# Reading a nanobody interface through its side chains

The target was an SRPBCC domain-containing protein from Paracoccaceae, possibly a single domain of it, and the binder was a nanobody.

Target: MNPDEITRIVDVPVSPDRAWAFFVHRFAEWWPHAHCFCGEANLDTLFIDTQAGLWGEVTRTGERRAWGTARSAEPGRALSLGWQMDATVSPWVPETDPARASLIDISFDARGAGTRVTLRHHGFSRQGEPHAQAMRDAMIGLNRWHAWLALFRLFTTQGK

Starting nanobody: QVQLQESGGGLVQPGGSLRLSCTASESLLGFDAMGWYRQISGKERELVARILIYTEDTDYSDSVKGRFTITRDNTKNTVYLQMNSLKRGDTAVYYCNALRDRFGLKRDIWGQGTQVTVSS

Folding the sequences together gives this model.
Amino acid sequence: MNPDEITRIVDVPVSPDRAWAFFVHRFAEWWPHAHCFCGEANLDTLFIDTQAGLWGEVTRTGERRAWGTARSAEPGRALSLGWQMDATVSPWVPETDPARASLIDISFDARGAGTRVTLRHHGFSRQGEPHAQAMRDAMIGLNRWHAWLALFRLFTTQGK
Amino acid sequence: QVQLQESGGGLVQPGGSLRLSCTASESLLGFDAMGWYRQISGKERELVARILIYTEDTDYSDSVKGRFTITRDNTKNTVYLQMNSLKRGDTAVYYCNALRDRFGLKRDIWGQGTQVTVSS
């Protein structure tokens, strides 16, 4: 059984305010577009909407598909998201009950002139078994947060 | 339809070197990982080397560590396998693989394979 918490850390060469703004406001520019429910060919854009309290994708036909809630936001410091996905099927489908969502808590801490971004994906047990185990197994891999945060870091280094 | 084109196989003496190339028909940035597998005659296909496209993290089978090196060139949509200090046991068909994993929908794309023969 994989641990109930996955922690990933990336150091980026921009201030905490900029790192947070890039993460949230430029999500569609750094997130790999193949990683969505509708598929890259059908994807129009991605969003983290802290006002509406949702994050997810918009299809080319205008359909909004939530990945979960945007539970709290503290610009320059923190972000908390719900991960409402069901990994017991392939491809994954949305988890419709936000109380079953696993949780993603992200902190942005100054380190010199840059920022340490710490992402904790936890609370997988909220989805119950076998769903919790399926999501833990899917998310521990190096092709998930490890790779996605490496893309974020790369984005922050390109002088944008 | 994504295609992988391998090249660089051939006949080489023990102790020699070869470099395999695998060129994708689209950007490498569309894949999570690429790598090389081999099939030694009479055995199942096994991982040789894998590179995560975005992090460049690499993974090698124990039998090739220190002798083989996988690299990528995003500008040429190509992954390379440098094979040094080749042994007779490295004789196999080598297959390029690309992995895309869209929210649990896993797609493995395979090349047709290239023969590497290590023989005196």

Structures and binding outcomes alike were computed, and none was measured experimentally. Numbering runs sequentially along each chain, without an antibody scheme.

In the starting model, the binder's CDR3 placed Phe103 among the target's His35, Cys36, Phe37, Trp67, Met85, Trp92 and Trp148, while Asp101 engaged the target's Asn143 and Arg144. Asp32 of CDR1 met the target's His35 and Asn143, and CDR2 lay against its Leu142, His146 and Leu151. Each mutant was made from, and compared with, the best design so far, called the reference.

## 1. D32A and D101E

In terms of predicted binding, D32A with D101E was inferior to the reference. The binder's Ala32 could not keep the hydrogen bond to the target's His35. The longer Glu101 retained the salt bridge to the target's Arg144 but lost hydrogen bonds to Asn143 and Arg144. Either change could have been responsible.

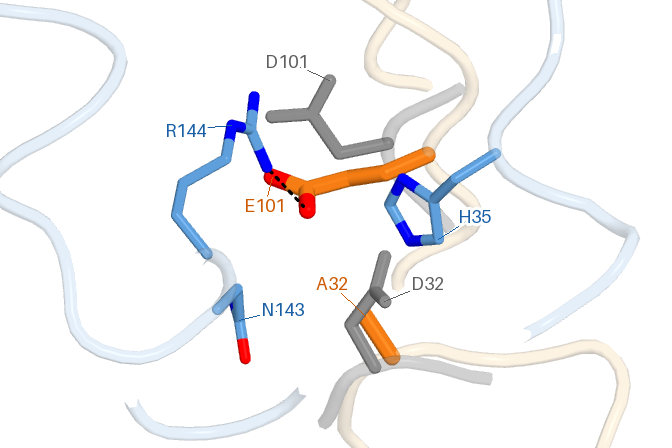
D32A and D101E with His35, Asn143 and Arg144, showing old side chains in gray, new ones in orange and target residues in blue. Here and below, any dashes link polar atoms that lie close in one sampled model; the discussion ignores those that don't recur across predictions.

## 2. G104D

Summed up briefly, the prediction for G104D was much worse. The backbone of the binder's Gly104 had hydrogen-bonded to the target's Ser90, and with aspartate the complex could not be modelled reliably. The loop may have needed glycine's small size or backbone freedom.

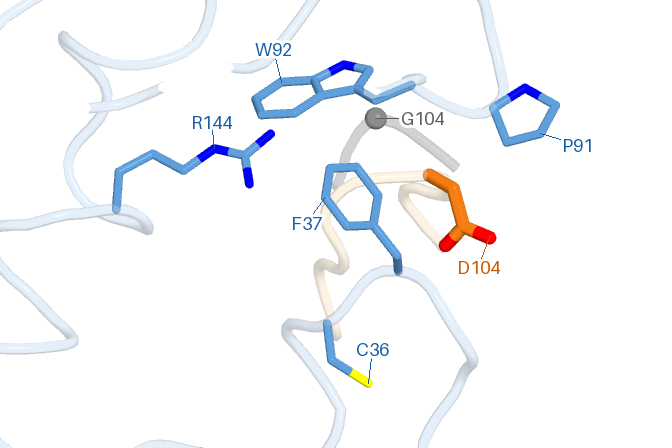
G104D with the target's Cys36, Phe37, Pro91, Trp92 and Arg144.

## 3. F103H

Predicted affinity after F103H was reduced. The binder's histidine gained a hydrogen bond to the backbone of the target's Cys36 but lost contact with Trp67, Met85 and Trp148. A smaller, more polar ring probably suited this hydrophobic pocket less well.

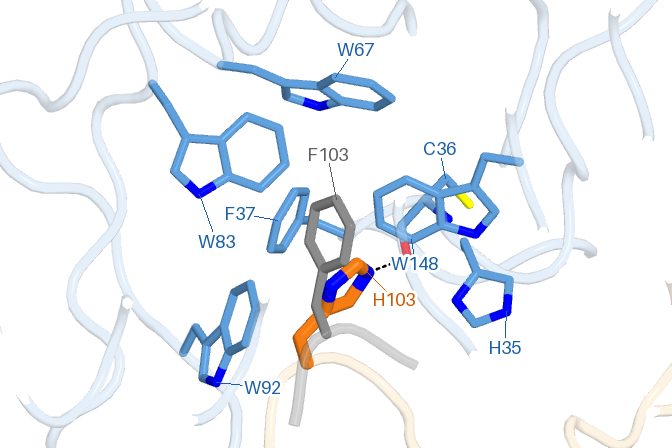
F103H with the target's His35, Cys36, Phe37, Trp67, Trp92 and Trp148.

## 4. G104L

For binding, G104L was predicted to be far inferior. No dependable pose remained to replace the one in which the binder's glycine bonded to the target's Ser90. Since leucine is neutral, charge alone seemed unlikely to explain this position's sensitivity.

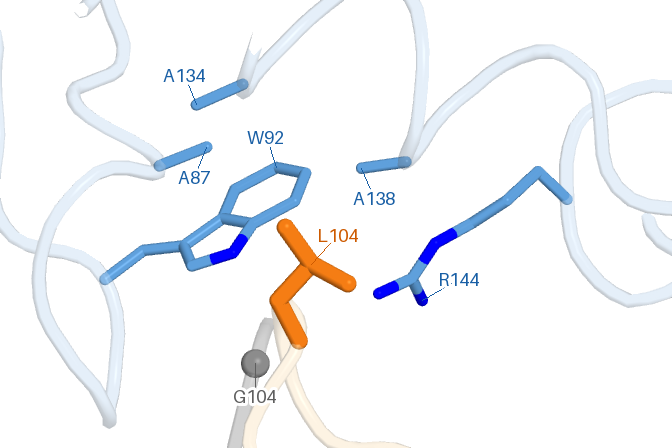
G104L with the target's Ala87, Trp92, Ala134, Ala138 and Arg144.

## 5. L52F

In a word, the prediction for L52F was neutral. The binder's phenylalanine rested on the target's Leu142 just as leucine had, while Asp101 lost its hydrogen bonds to the target's Asn143 and Arg144. Leucine stayed in the reference.

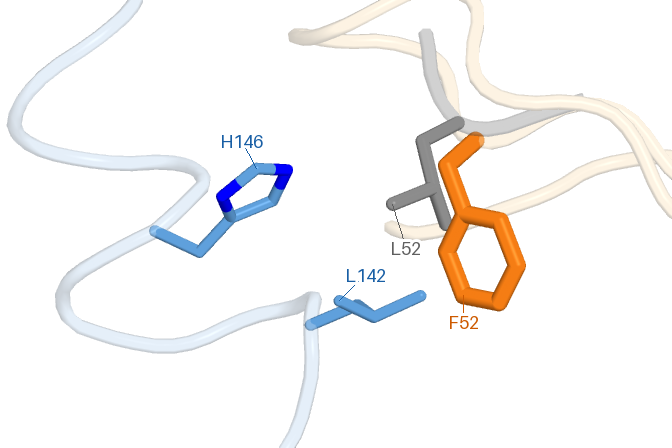
L52F with the target's Leu142 and His146.

## 6. F103P

Predicted affinity after F103P fell sharply, and the binder's placement became uncertain. Proline lacks both the aromatic ring and a backbone NH, so it probably compromised the pocket packing and perhaps the backbone hydrogen bond with the target's Trp92.

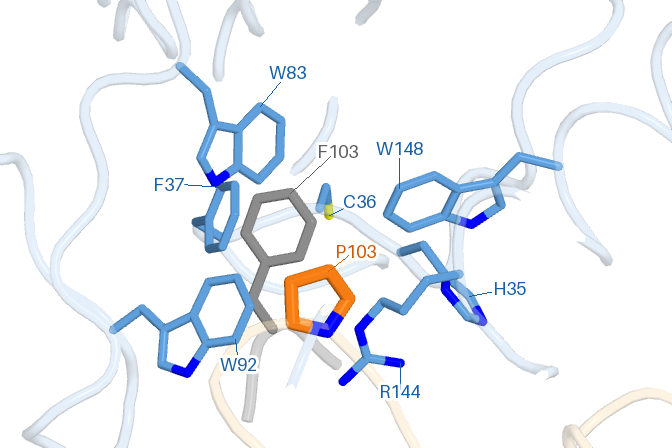
F103P with the target's His35, Cys36, Phe37, Trp83, Trp92 and Trp148.

## 7. Y54D and L105Y

Y54D with L105Y gave a binder predicted to be inferior to the reference. The pose shifted, with the binder's residue 54 leaving the target's Leu151 for Gly141 and Leu142, and its Leu52 and Asp57 losing their contacts. Tyr105 kept the packing on the target's Pro91 and added a hydrogen bond to the Phe37 backbone. The two changes' effects could not be separated.

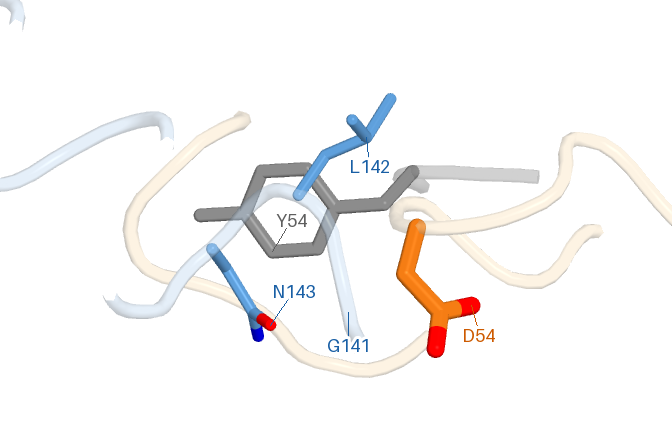
Y54D with the target's Gly141, Leu142 and Asn143, the old binder overlaid on the new pose.

## 8. R102S

The one-word prediction for R102S was better. The binder's arginine had only leaned on the target's Ala34, whereas serine hydrogen-bonded to its backbone and the binder's Arg100 took up the packing. A short polar side chain apparently fitted this edge of the pocket well. This mutant became the reference.

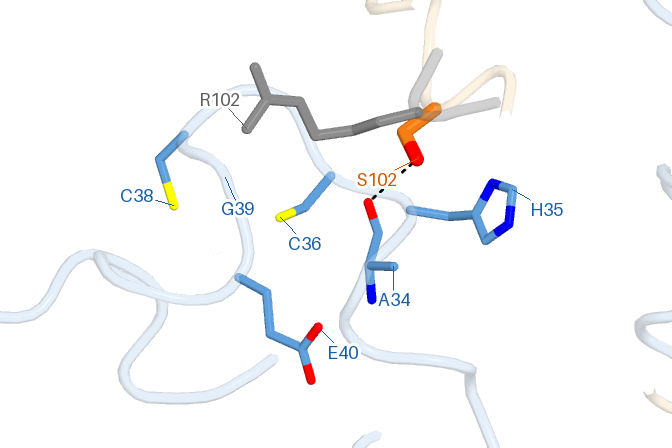
R102S with the target's Ala34, His35, Cys36 and Glu40.

## 9. L52D

Predicted affinity after L52D was essentially unchanged. The binder's aspartate left the target's Leu142 and found no stable partner. In a shifted pose, the binder's Tyr54 moved onto Leu142, Leu29 reached the target's Leu151, and Asp32 exchanged its bond to His35 for a salt bridge with Arg144. Gains and losses perhaps cancelled, and the change was not kept.

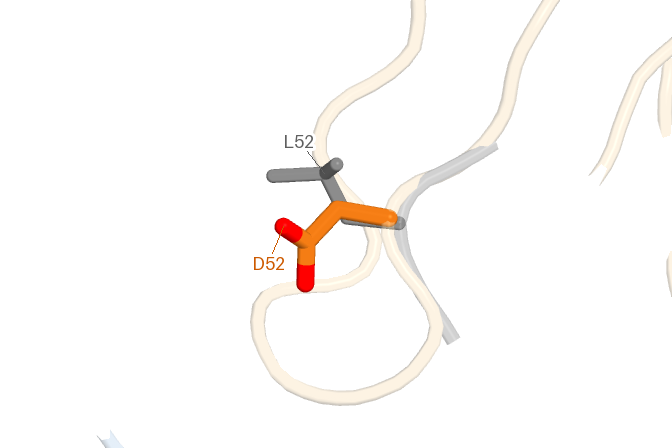
L52D, with the old binder overlaid on the new pose and no target residue near enough to draw.

## 10. L52F

With Ser102 now present, L52F was predicted to make the binder superior to the reference, and it was carried forward. The binder's residue 52 touched the target's Leu142 both before and after, so the contacts did not explain why this previously neutral change helped.

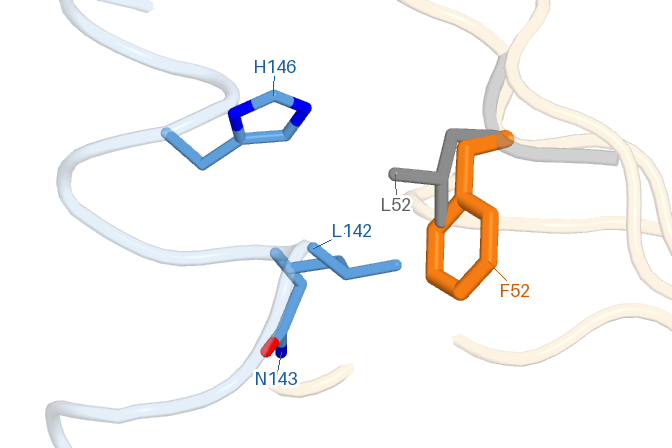
L52F with the target's Leu142, Asn143 and His146.

## 11. F103G

In short, F103G was predicted to be much worse. The binder's phenyl ring, which by now also reached the target's Trp31 and Trp83, was removed entirely, and no trustworthy pose emerged. This suggested that the ring anchored the complex.

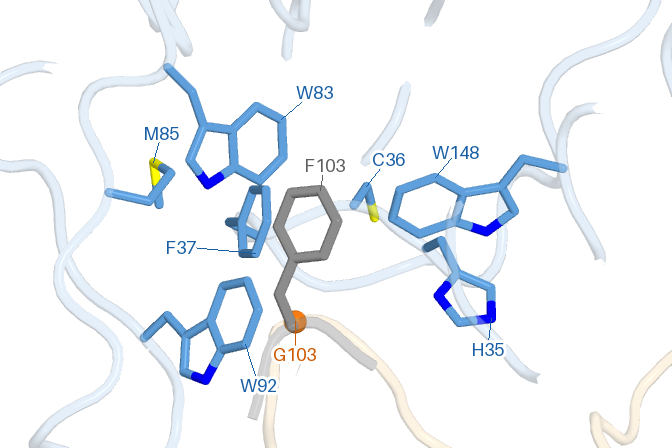
F103G with the target's His35, Cys36, Phe37, Trp83, Met85 and Trp92.

## 12. T55A

Predicted affinity after T55A stayed about level. The binder's threonine had touched the target's Ala147, and alanine touched the neighboring His146 instead. Either small residue seemed adequate against this helix, and the reference kept threonine.

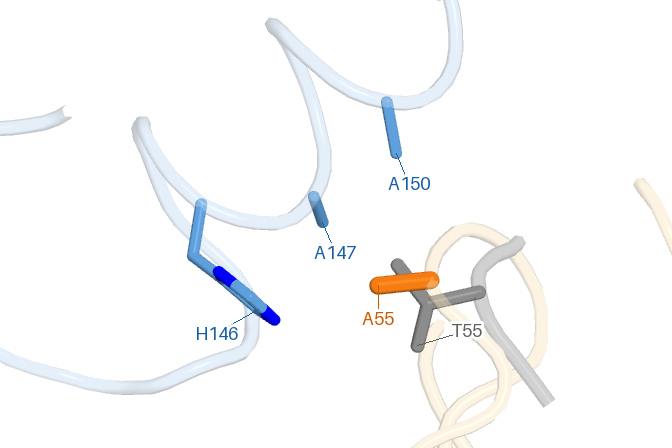
T55A with the target's His146, Ala147 and Ala150.

## 13. Y54S and S102N

For target binding, Y54S with S102N was computed to be inferior. Of tyrosine's partners on the target, Pro32, Ala147 and Leu151, the binder's smaller Ser54 kept only Leu151. Asn102 touched the target's Ala34 without serine's hydrogen bond. Either loss might have mattered.

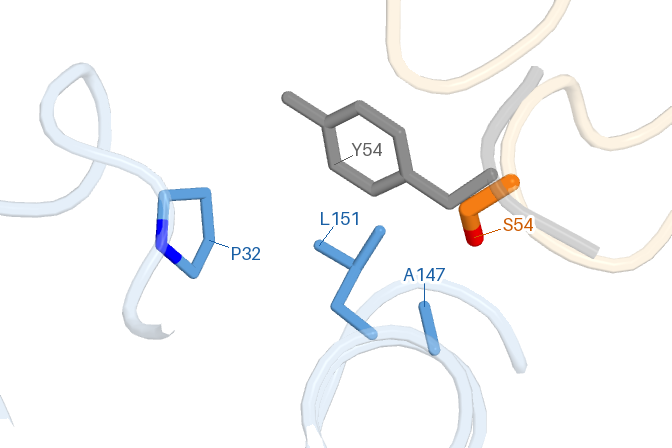
Y54S with the target's Pro32, Ala147 and Leu151.

## 14. F103H

On this reference, the prediction for F103H was much worse. The binder's histidine preserved the backbone bond with the target's Trp92 but missed Trp31, Trp67, Trp83 and Trp148. As before, aromaticity alone seemed insufficient without phenylalanine's hydrophobic bulk.

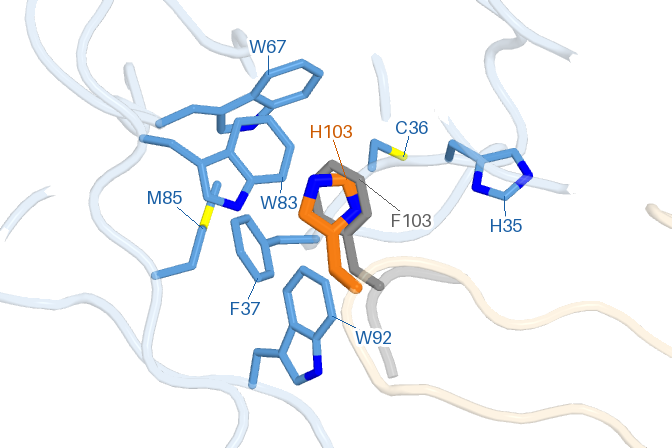
F103H with the target's His35, Phe37, Trp67, Trp83, Met85 and Trp92.

## 15. F52D and Y54M

Predicted affinity after F52D with Y54M improved, making this mutant the reference. The pose shifted, and the binder's Asp52 traded packing on the target's Leu142 for a hydrogen bond to Asn143. Flexible Met54 left the target's Pro32 and Leu151 to lie along Leu142, Asn143, His146 and Ala147, while the binder's Leu29 covered Ala150 and Leu151.

The gain came despite lost hydrogen bonds from the binder's Asp32 and Asp57, and despite its Glu26 approaching the target's like-charged Glu40. Aspartate at 52 had been neutral alongside Tyr54, so the changes may have cooperated, but methionine was never tested alone.

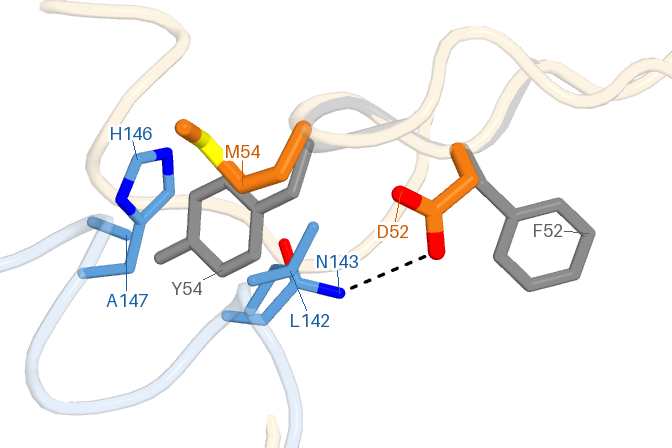
F52D and Y54M with the target's Leu142, Asn143, His146 and Ala147, the old binder overlaid on the new pose.

## 16. D32T

In terms of predicted binding, D32T was inferior to the reference. The binder's aspartate had formed a salt bridge with the target's Arg144 and packed against Asn143, which uncharged threonine only grazed. The binder's Asp52 and Ser102 also lost hydrogen bonds, suggesting that Asp32 supported a wider polar network.

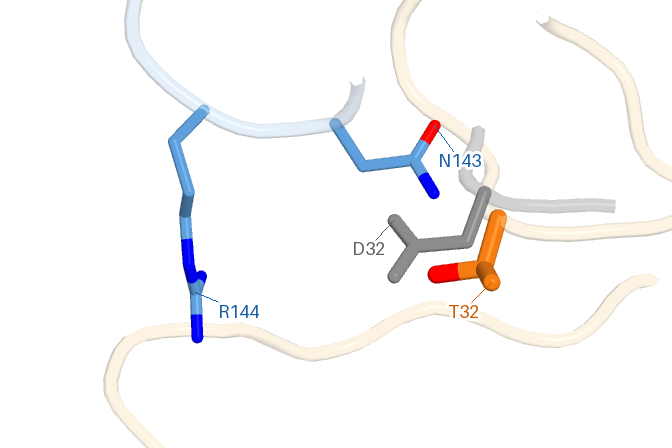
D32T with the target's Asn143 and Arg144.

## 17. G104Y

Put briefly, G104Y was predicted to be much worse. Where the binder's glycine had bonded to the target's Ser90, tyrosine left no credible pose. Acidic, aliphatic and aromatic replacements had all behaved alike, pointing to a constraint of space or backbone shape.

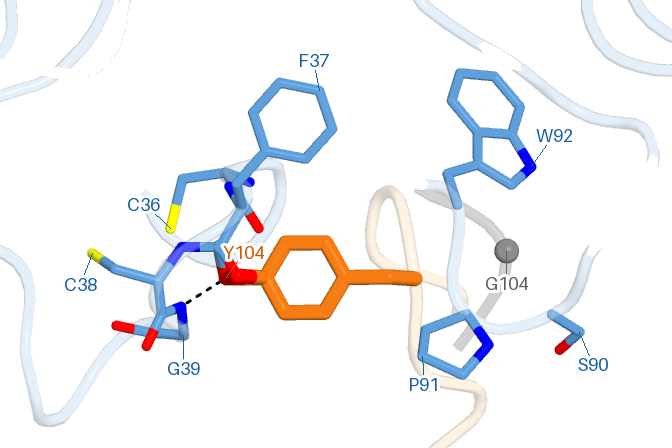
G104Y with the target's Cys36, Phe37, Ser90, Pro91 and Trp92.

## What the target wanted from a binder

The best design was mutant 15, which carried L52D, Y54M and R102S relative to the start. Its interface was modelled with confidence, and its predicted binding was far better than the starting design's.

Final nanobody: QVQLQESGGGLVQPGGSLRLSCTASESLLGFDAMGWYRQISGKERELVARIDIMTEDTDYSDSVKGRFTITRDNTKNTVYLQMNSLKRGDTAVYYCNALRDSFGLKRDIWGQGTQVTVSS

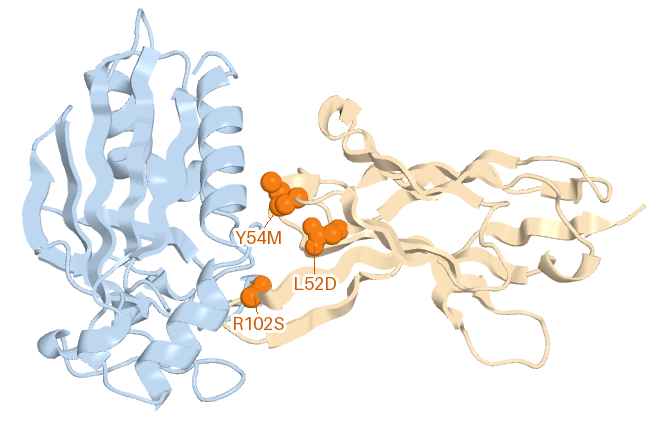
The final complex, with the target in pale blue, the binder in pale orange and side chains differing from the start as orange spheres.

Above all, the predictions favored a hydrophobic aromatic ring at binder position 103, filling the target's tryptophan-rich pocket, followed by glycine at 104 beside the target's Ser90. Around this anchor they favored a short hydrogen-bonding serine at 102 for the target's Ala34 and His35, and an acidic residue at 32 facing Arg144. The binder's Arg100 paired with the target's Glu40 and its Asp101 bonded to Arg144, though neither was tested alone.

CDR2 was more adaptable. Position 55 accepted either small residue tried, and the preference at 52 depended on context. The favored pairing put aspartate there, by the target's Asn143, and a flexible hydrophobic methionine at 54.

The predictions argued against smaller or more polar residues at 103, adding a side chain at 104, and removing the charge at 32. Small polar residues at 54 also appeared unpromising, although they were tried only alongside other changes.